Mutations in a minibinder against a conjugal transfer protein

The target was the conjugal transfer protein of Ligilactobacillus aviarius, possibly a single domain of it.

Target sequence: MLNNQSRKKGGYSLECTQKYVNPTGIFTYCGVMPEPVREYVDGKYTDRILANKVYVMQDTPDSKQNPICVKVLQPNLQELQFGQKLTFDNLLACEFFSGNRKDVYFKADNLHLKEAK

Starting binder sequence: NNEIIIKILFFVLFFLMMLIELKRRMEEEEEGEGEEGEEEGEESKYLSYVFSLIKKIIRSNLKRLQQETRNPEILRMIRHIERTANQL

Predicted starting complex, target first:
């Protein structure tokens, strides 16, 4: 019984996340319709939705903040209103280095709507 | 209705300003032969990705703004912003 793939981390870490955002911080929804991530089986996408990509910006006065795209592992999201404040459960990031490229991928288990103000 | 239109417009203008500044930074790195360190090059590649995210955010919110207003001056402004963002 081999579980070597389960022991290899995909590079997601709290340390990486903290380079870019406060993982327990408040975020603002950026107005892009959430983008479903469909199941991929045998070279084909099915109709089953596994996650949704949500575009957000950290709610802070720091002008160095960039928008991020978070893959939220919820198949069904609550409707997001313009300017919605939200938080994430277990927000994690990883850096992907490919030659001259540096991409930062974000994932979270869940999102929660925060009341206005 | 004026309240939501104003909010979306400020949001779009904020991201347009970010897009313009990112374009300036990316052009400065492209012109510089004195690239210093690998860290600067890595940031440039990340900024290119961020640039595409901002363009998507602008376009999506402009479409929503178009649905919320019939004011011809606001619609003209939307078209101008859309052209500017697409040309960047």

All structures and binding outcomes here were predicted by computer, and none was measured.

1. The starting binder, the first incumbent, received p.Ile4Lys, p.Glu42Ile and p.Arg64Ile. Ile4 had no lasting target contact, Glu42 lay against target Phe97 and Lys102, and Arg64 hydrogen-bonded to the backbone of target Gly31. This variant was predicted to bind less strongly than the incumbent. Lys4 stayed free and Ile42 kept the same neighbours, but Ile64 only grazed Gly31, and binder Met18 and Val50 lost target Met57 and Pro67, respectively. Isoleucine's side chain cannot donate a hydrogen bond, so the change at 64 was a plausible cause.

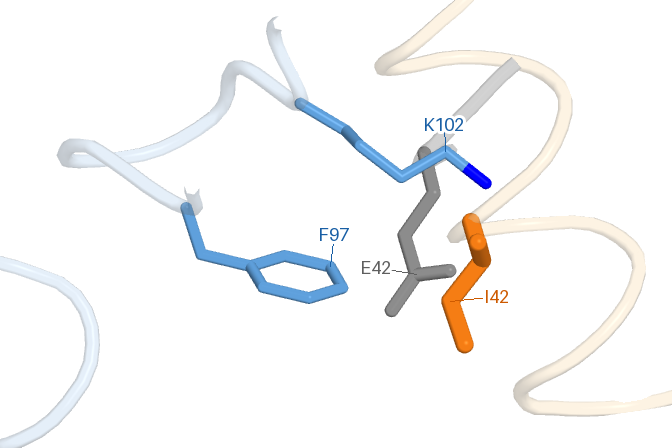
The site of p.Glu42Ile beside target Phe97 and Lys102, with the old side chain in gray, the new one in orange and target residues in blue. The close-ups each come from a single predicted structure, whose polar contacts are dashed; some don't hold up in repeat predictions, and the text doesn't count them.

2. The next variant combined p.Met18Gln, p.Tyr49Arg and p.Asn61Gln. Met18 rested on target Met57, Tyr49 had no steady partner, and Asn61 touched target Gly31 while hydrogen-bonding to the backbone of target Cys30. Under these mutations, the predicted interaction was strongly disfavoured. The binder could not be placed reliably, so no new contacts could be read and no single mutation blamed.

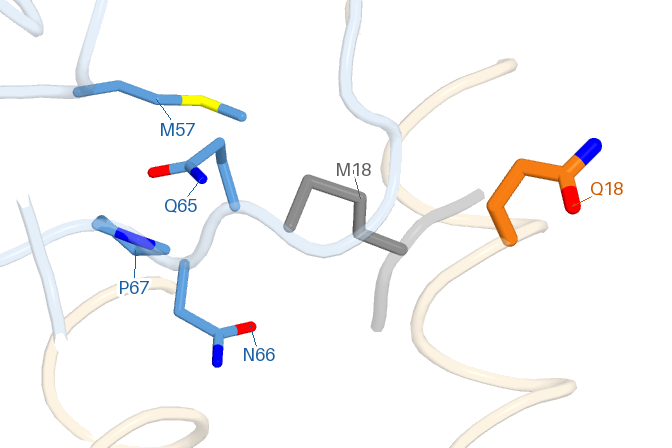
The p.Met18Gln site, with the variant overlaid on the earlier pose, near target Met57, Gln65, Asn66 and Pro67.

3. The mutations were p.Ile8Asn, p.Phe15Ile and p.Ser48Tyr. In the first helix, Ile8 met target Phe82 and Phe15 met target Cys30 and Met57; Ser48, in the second, had no regular contact. With these changes, the modelled interaction was reinforced, and the variant became the incumbent. Asn8 retained Phe82, Ile15 retained only Met57, and Tyr48 reached target Arg101. Binder Phe11 gained Met57 as Phe14 lost it, and Val50 left target Pro67. An aromatic ring offers a broad face to arginine, which may have helped, although the tyrosine was not tested alone.

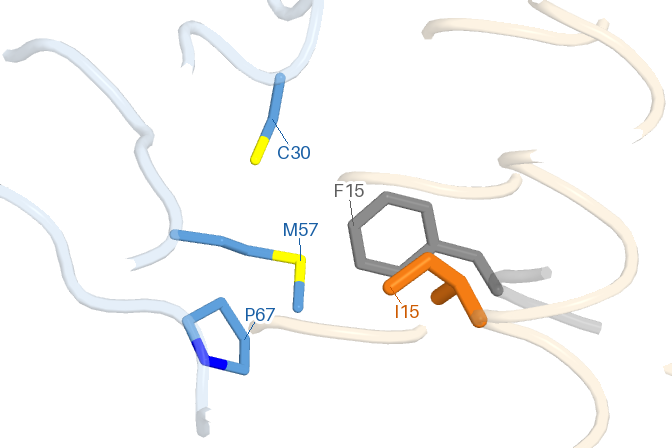
The p.Phe15Ile site with target Cys30, Met57 and Pro67.

4. The binder was altered by p.Ile15Val, p.Tyr46Trp and p.Tyr49Phe. Ile15 touched target Met57, and Tyr46 sat against target Tyr20, Lys102 and Val104. In this incumbent, Tyr49 contacted target Asp103 and Val104 and hydrogen-bonded to the latter's backbone. The predicted grip was greatly loosened, and no dependable pose emerged. Tryptophan may have been too bulky at 46, valine too short at 15, or the hydroxyl missed at 49; these possibilities could not be separated.

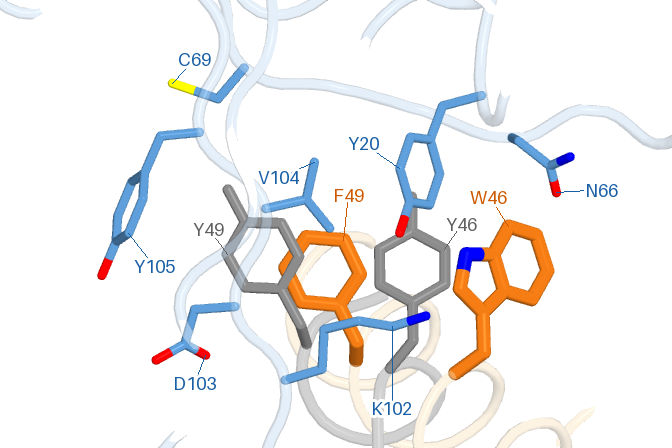
The p.Tyr46Trp and p.Tyr49Phe sites among target Tyr20, Lys102, Asp103 and Val104.

5. Next came p.Ile15Met, p.Met18Lys and p.Lys45Gly. Ile15 lay on target Met57, while Met18 only brushed that residue and target Gln65, Asn66 and Pro67. Lys45 contacted target Asn100, Arg101 and Lys102, with a backbone-to-backbone hydrogen bond to the last. Predicted binding improved, and this variant took over as incumbent. Met15 kept Met57, while Lys18 settled against it and hydrogen-bonded to the backbones of target Ser63 and Gln65. Binder Phe14 gained Met57 and Ser63, and Gly45 retained only faint contact. Lysine's hydrocarbon stem and charged tip probably suited a methionine bordered by backbone carbonyls, and removing Lys45 may also have eased repulsion from Arg101 and Lys102.

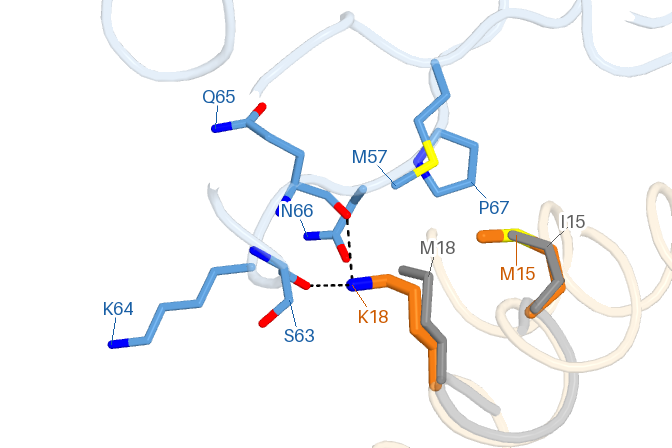
The p.Met18Lys and p.Ile15Met sites with target Met57, Ser63 and Gln65.

6. This variant carried p.Ile4Met, p.Gly37Ser and p.Val50Leu. Neither Ile4 nor the loop residue Gly37 held on to the target, and Val50 touched target Asn66. It was predicted to bind about as strongly as the incumbent, which was retained. Met4 skimmed target Phe82, Ser37 stayed free and Leu50 kept Asn66, suggesting that these mild changes left the interface much as it was.

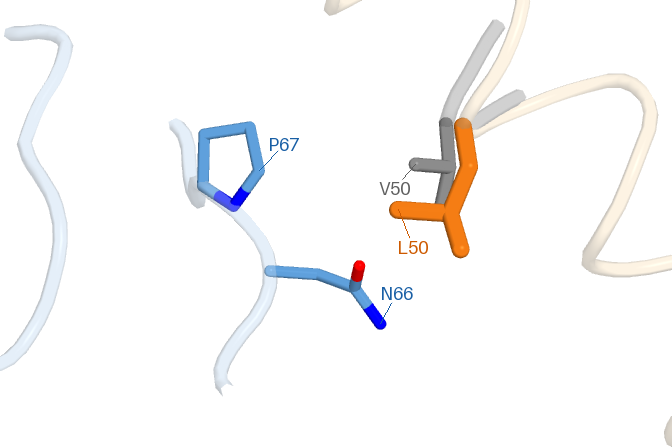
The p.Val50Leu site beside target Asn66 and Pro67.

7. Here p.Gly45Glu accompanied p.Tyr46Met and p.Leu53Tyr. Gly45 grazed target Asn100, Arg101 and Lys102; Tyr46 met target Tyr20, Lys102 and Val104; and Leu53 nestled against target Tyr55, Pro67 and Ile68. In the prediction, the interaction was heavily disfavoured. Glu45 touched Lys102 and Tyr53 added target Cys69, but Met46 kept only Tyr20. Binder Glu42 lost target Phe97, and Tyr49 lost its hydrogen bond to Val104. Methionine apparently covered less than the ring it replaced, while Tyr53 may have crowded a site suited to leucine.

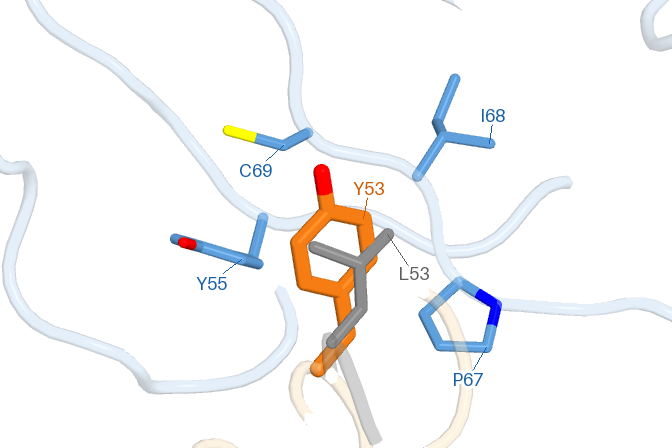
The p.Leu53Tyr site among target Tyr55, Pro67, Ile68 and Cys69.

8. The incumbent received p.Tyr49Phe, p.Lys63Gly and p.Asn71Asp. Tyr49 touched target Asp103 and hydrogen-bonded to the backbone of target Val104, whereas Lys63 and Asn71 had no stable partners. The computed interaction was essentially undisturbed, and the incumbent stayed. Phe49 lay against target Asp103, Val104 and Tyr105, the other two positions remained free, and binder Lys18 lost target Met57. Ring packing seemed able to replace the hydrogen bond, making p.Tyr49Phe a less likely explanation for variant 4.

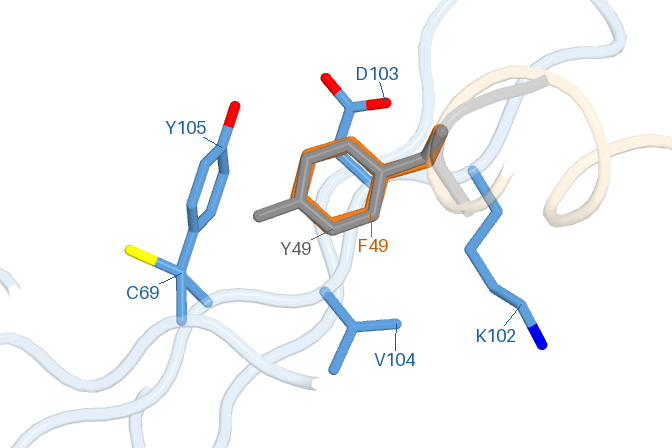
The p.Tyr49Phe site with target Asp103, Val104 and Tyr105.

9. The binder was changed by p.Gly41Asn, p.Ile54Val and p.Ser60Phe. Gly41 brushed target Asn100, Ile54 rested on target Pro67, and Ser60 on target Val32. Its modelled grip remained about as it was, so the incumbent stood. Asn41 and Val54 kept the old partners, and Phe60 spread across target Gly31, Val32 and Met33, while binder Lys18 again left target Met57. Position 60 apparently had room for a ring, but the wider contact brought no net gain in this combination.

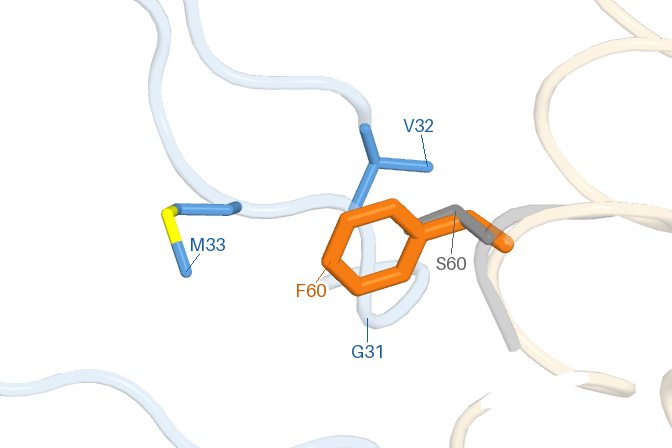
The p.Ser60Phe site beside target Gly31, Val32 and Met33.

10. This variant joined p.Lys18Ser, p.Tyr48Glu and p.Arg64His. Lys18 touched target Met57 and hydrogen-bonded to the backbones of target Ser63 and Gln65. Tyr48 lay on target Arg101, and Arg64 bonded to the backbone of target Gly31. Predicted binding suffered badly. None of the replacements held a steady contact; binder Phe14 also lost Met57 and Ser63, and Asn61 lost Gly31. Serine and histidine probably lacked the reach of the residues they replaced, and Glu48 did not pair with Arg101 despite its opposite charge.

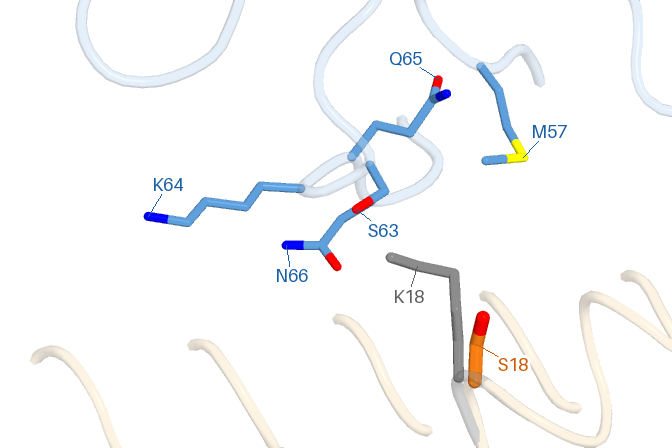
The p.Lys18Ser site with target Met57, Ser63 and Gln65.

11. The mutations were p.Lys7Ala, p.Tyr48Arg and p.Arg64Asn. Lys7 skimmed target Phe82, Tyr48 leaned on target Arg101, and Arg64 hydrogen-bonded to the backbone of target Gly31. The variant was expected to bind less strongly than the incumbent. Ala7 still skimmed Phe82, while Arg48 shifted to target Asn100, touching it and bonding to its backbone. Asn64 preserved the Gly31 bond, although binder Asn61 no longer lay against that residue. Giving up the ring on Arg101 may have cost more than the new hydrogen bond returned.

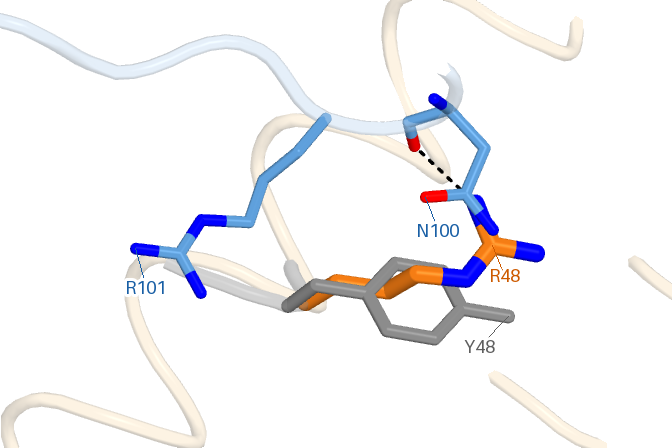
The p.Tyr48Arg site beside target Asn100 and Arg101.

12. Next were p.Gly45Tyr, p.Asn61Tyr and p.Arg64Val. Gly45 lightly touched target Asn100, Arg101 and Lys102. Asn61 met target Gly31 and bonded to the backbone of target Cys30, while Arg64 bonded to that of Gly31. Under this combination, the modelled interaction was strongly disfavoured. Tyr45 packed against its neighbours, and Tyr61 kept the old contacts and added target Val32, but Val64 disengaged. In the first helix, Asn8, Phe14 and Met15 lost target Phe82, Ser63 and Met57, respectively. The added rings may have gained local contact by displacing the rest of the binder.

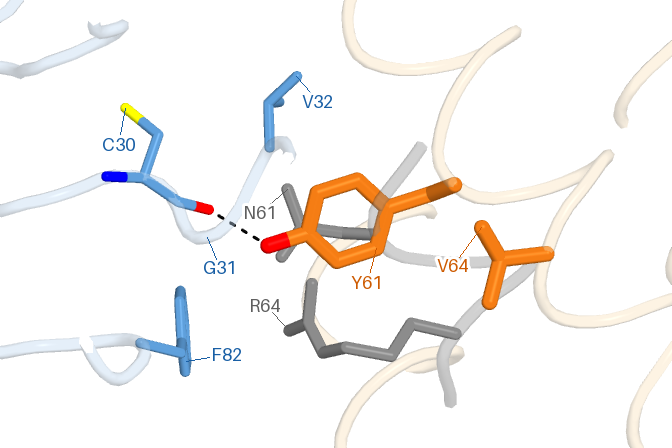
The p.Asn61Tyr and p.Arg64Val sites with target Cys30, Gly31, Val32 and Phe82.

13. This variant carried p.Glu42Tyr, p.Asn61Val and p.Arg64Tyr. Glu42 touched target Phe97, while Asn61 and Arg64 hydrogen-bonded to the backbone at target Cys30 and Gly31, respectively. Owing to these mutations, the predicted interaction was severely undermined. Tyr42 moved to target Lys102, Val61 to target Phe82, and Tyr64 found no lasting partner; binder Tyr48 also lost target Arg101. Losing both bonds to the Cys30–Gly31 loop probably contributed, since backbone groups need well-placed polar partners.

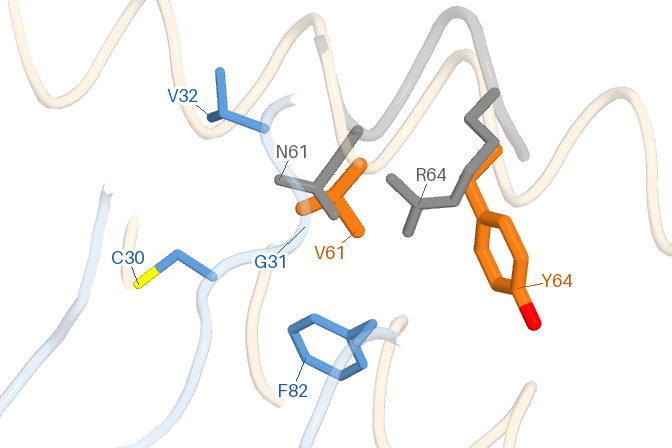
The p.Asn61Val and p.Arg64Tyr sites with target Cys30, Gly31, Val32 and Phe82.

14. The binder was altered by p.Phe11Tyr, p.Phe14Leu and p.Leu53Lys. Phe11 contacted target Cys30 and Phe82, Phe14 target Met57 and Ser63, and Leu53 target Tyr55, Pro67 and Ile68. Its computed grip was sharply loosened, with no trustworthy pose to inspect. Placing a charge in the hydrophobic site at 53 was a likely liability, though either phenylalanine change could have contributed.

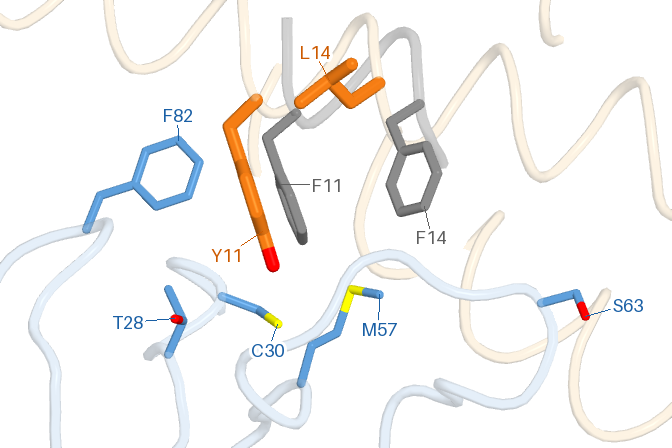
The p.Phe11Tyr and p.Phe14Leu sites with target Cys30, Met57, Ser63 and Phe82.

15. Here the mutations were p.Tyr48Asp, p.Leu53Ile and p.Lys56Glu. Tyr48 lay on target Arg101, and Leu53 on target Tyr55, Pro67 and Ile68. Lys56 formed a salt bridge with target Glu35 and both touched and hydrogen-bonded to Tyr55. Predicted binding suffered greatly. Asp48 disengaged, Ile53 lost Ile68, and Glu56 merely grazed target Val32 and Tyr55, although binder Ile57 gained Tyr55. The charge reversal probably turned attraction to Glu35 into repulsion, and isoleucine's earlier branching may have shortened its reach.

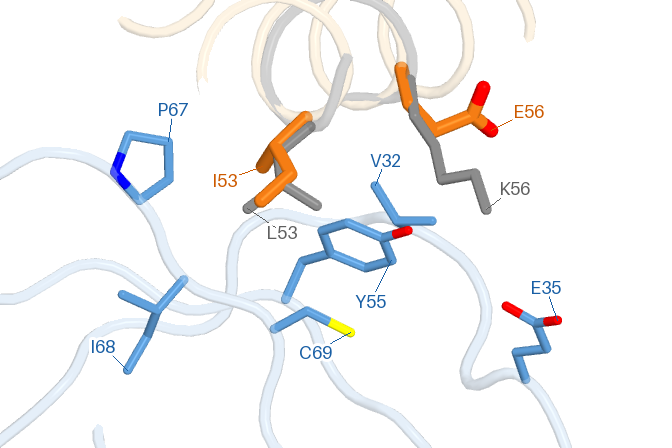
The p.Leu53Ile and p.Lys56Glu sites with target Glu35, Tyr55, Pro67 and Ile68.

16. This variant combined p.Asn8Thr, p.Ser60Ala and p.Asn61Gln. Asn8 touched target Phe82, Ser60 touched target Val32, and Asn61 met target Gly31 while bonding to the backbone of target Cys30. It was predicted to bind far less strongly than the incumbent. Ala60 and Gln61 preserved those contacts, while Thr8 only brushed Phe82, which binder Lys7 now engaged. Binder Phe14 lost target Met57 and Ser63, and Lys18 lost Met57. The local contacts explained little, though the longer glutamine may have kept its bond by shifting the binder.

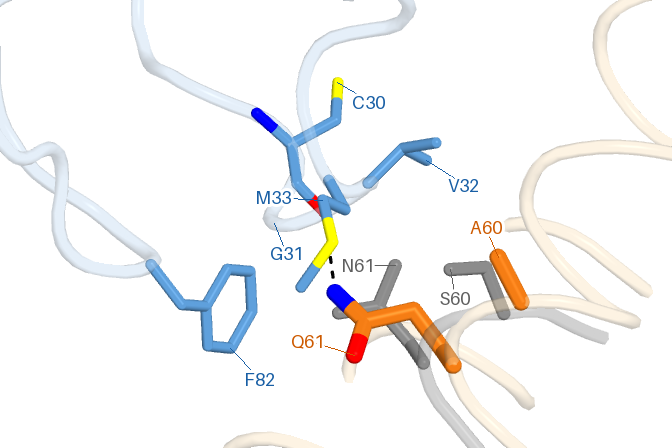
The p.Asn61Gln and p.Ser60Ala sites with target Cys30, Gly31 and Val32.

The best design overall was variant 5, which was predicted to bind more strongly than the start, with a confidently modelled interface. Relative to the start, it carried p.Ile8Asn, p.Phe15Met, p.Met18Lys, p.Lys45Gly and p.Ser48Tyr.

Final binder sequence: NNEIIIKNLFFVLFMLMKLIELKRRMEEEEEGEGEEGEEEGEESGYLYYVFSLIKKIIRSNLKRLQQETRNPEILRMIRHIERTANQL

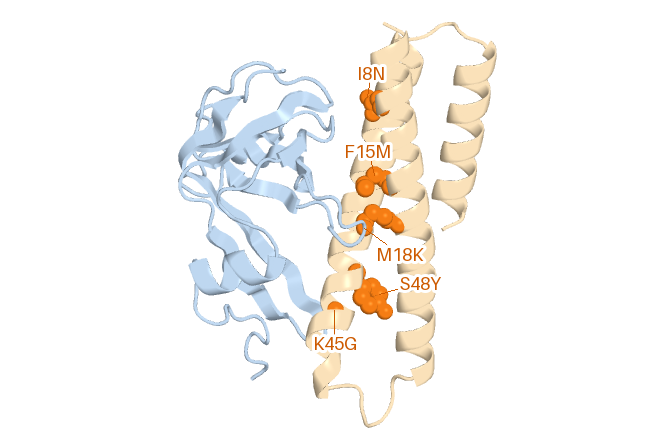
The whole final complex, with the target in pale blue, the binder in pale orange and side chains differing from the start as orange spheres.

Because mutations always came in groups, the preferences at single positions remained inferences. On the binder's first helix, the predictions favoured hydrophobic Phe11, Phe14 and Met15 over target Cys30, Phe82 and Met57, with a long donor, Lys18, reaching the backbone of target Ser63 and Gln65. On the second, they favoured Tyr46 against target Tyr20, Lys102 and Val104, Tyr48 on target Arg101, and either tyrosine or phenylalanine at 49. Leu53 and Ile57 supplied aliphatic packing around target Pro67, positive Lys56 paired with target Glu35, and Asn61 and Arg64 bonded to the target's Cys30–Gly31 backbone.

Modest changes at binder positions 50 and 54 and a ring at 60 were tolerated. The predictions argued against charges at 48, a short side chain at 18, an acid at 56, and replacing Tyr46, Leu53, Asn61 or Arg64, even when a replacement kept the original hydrogen bond.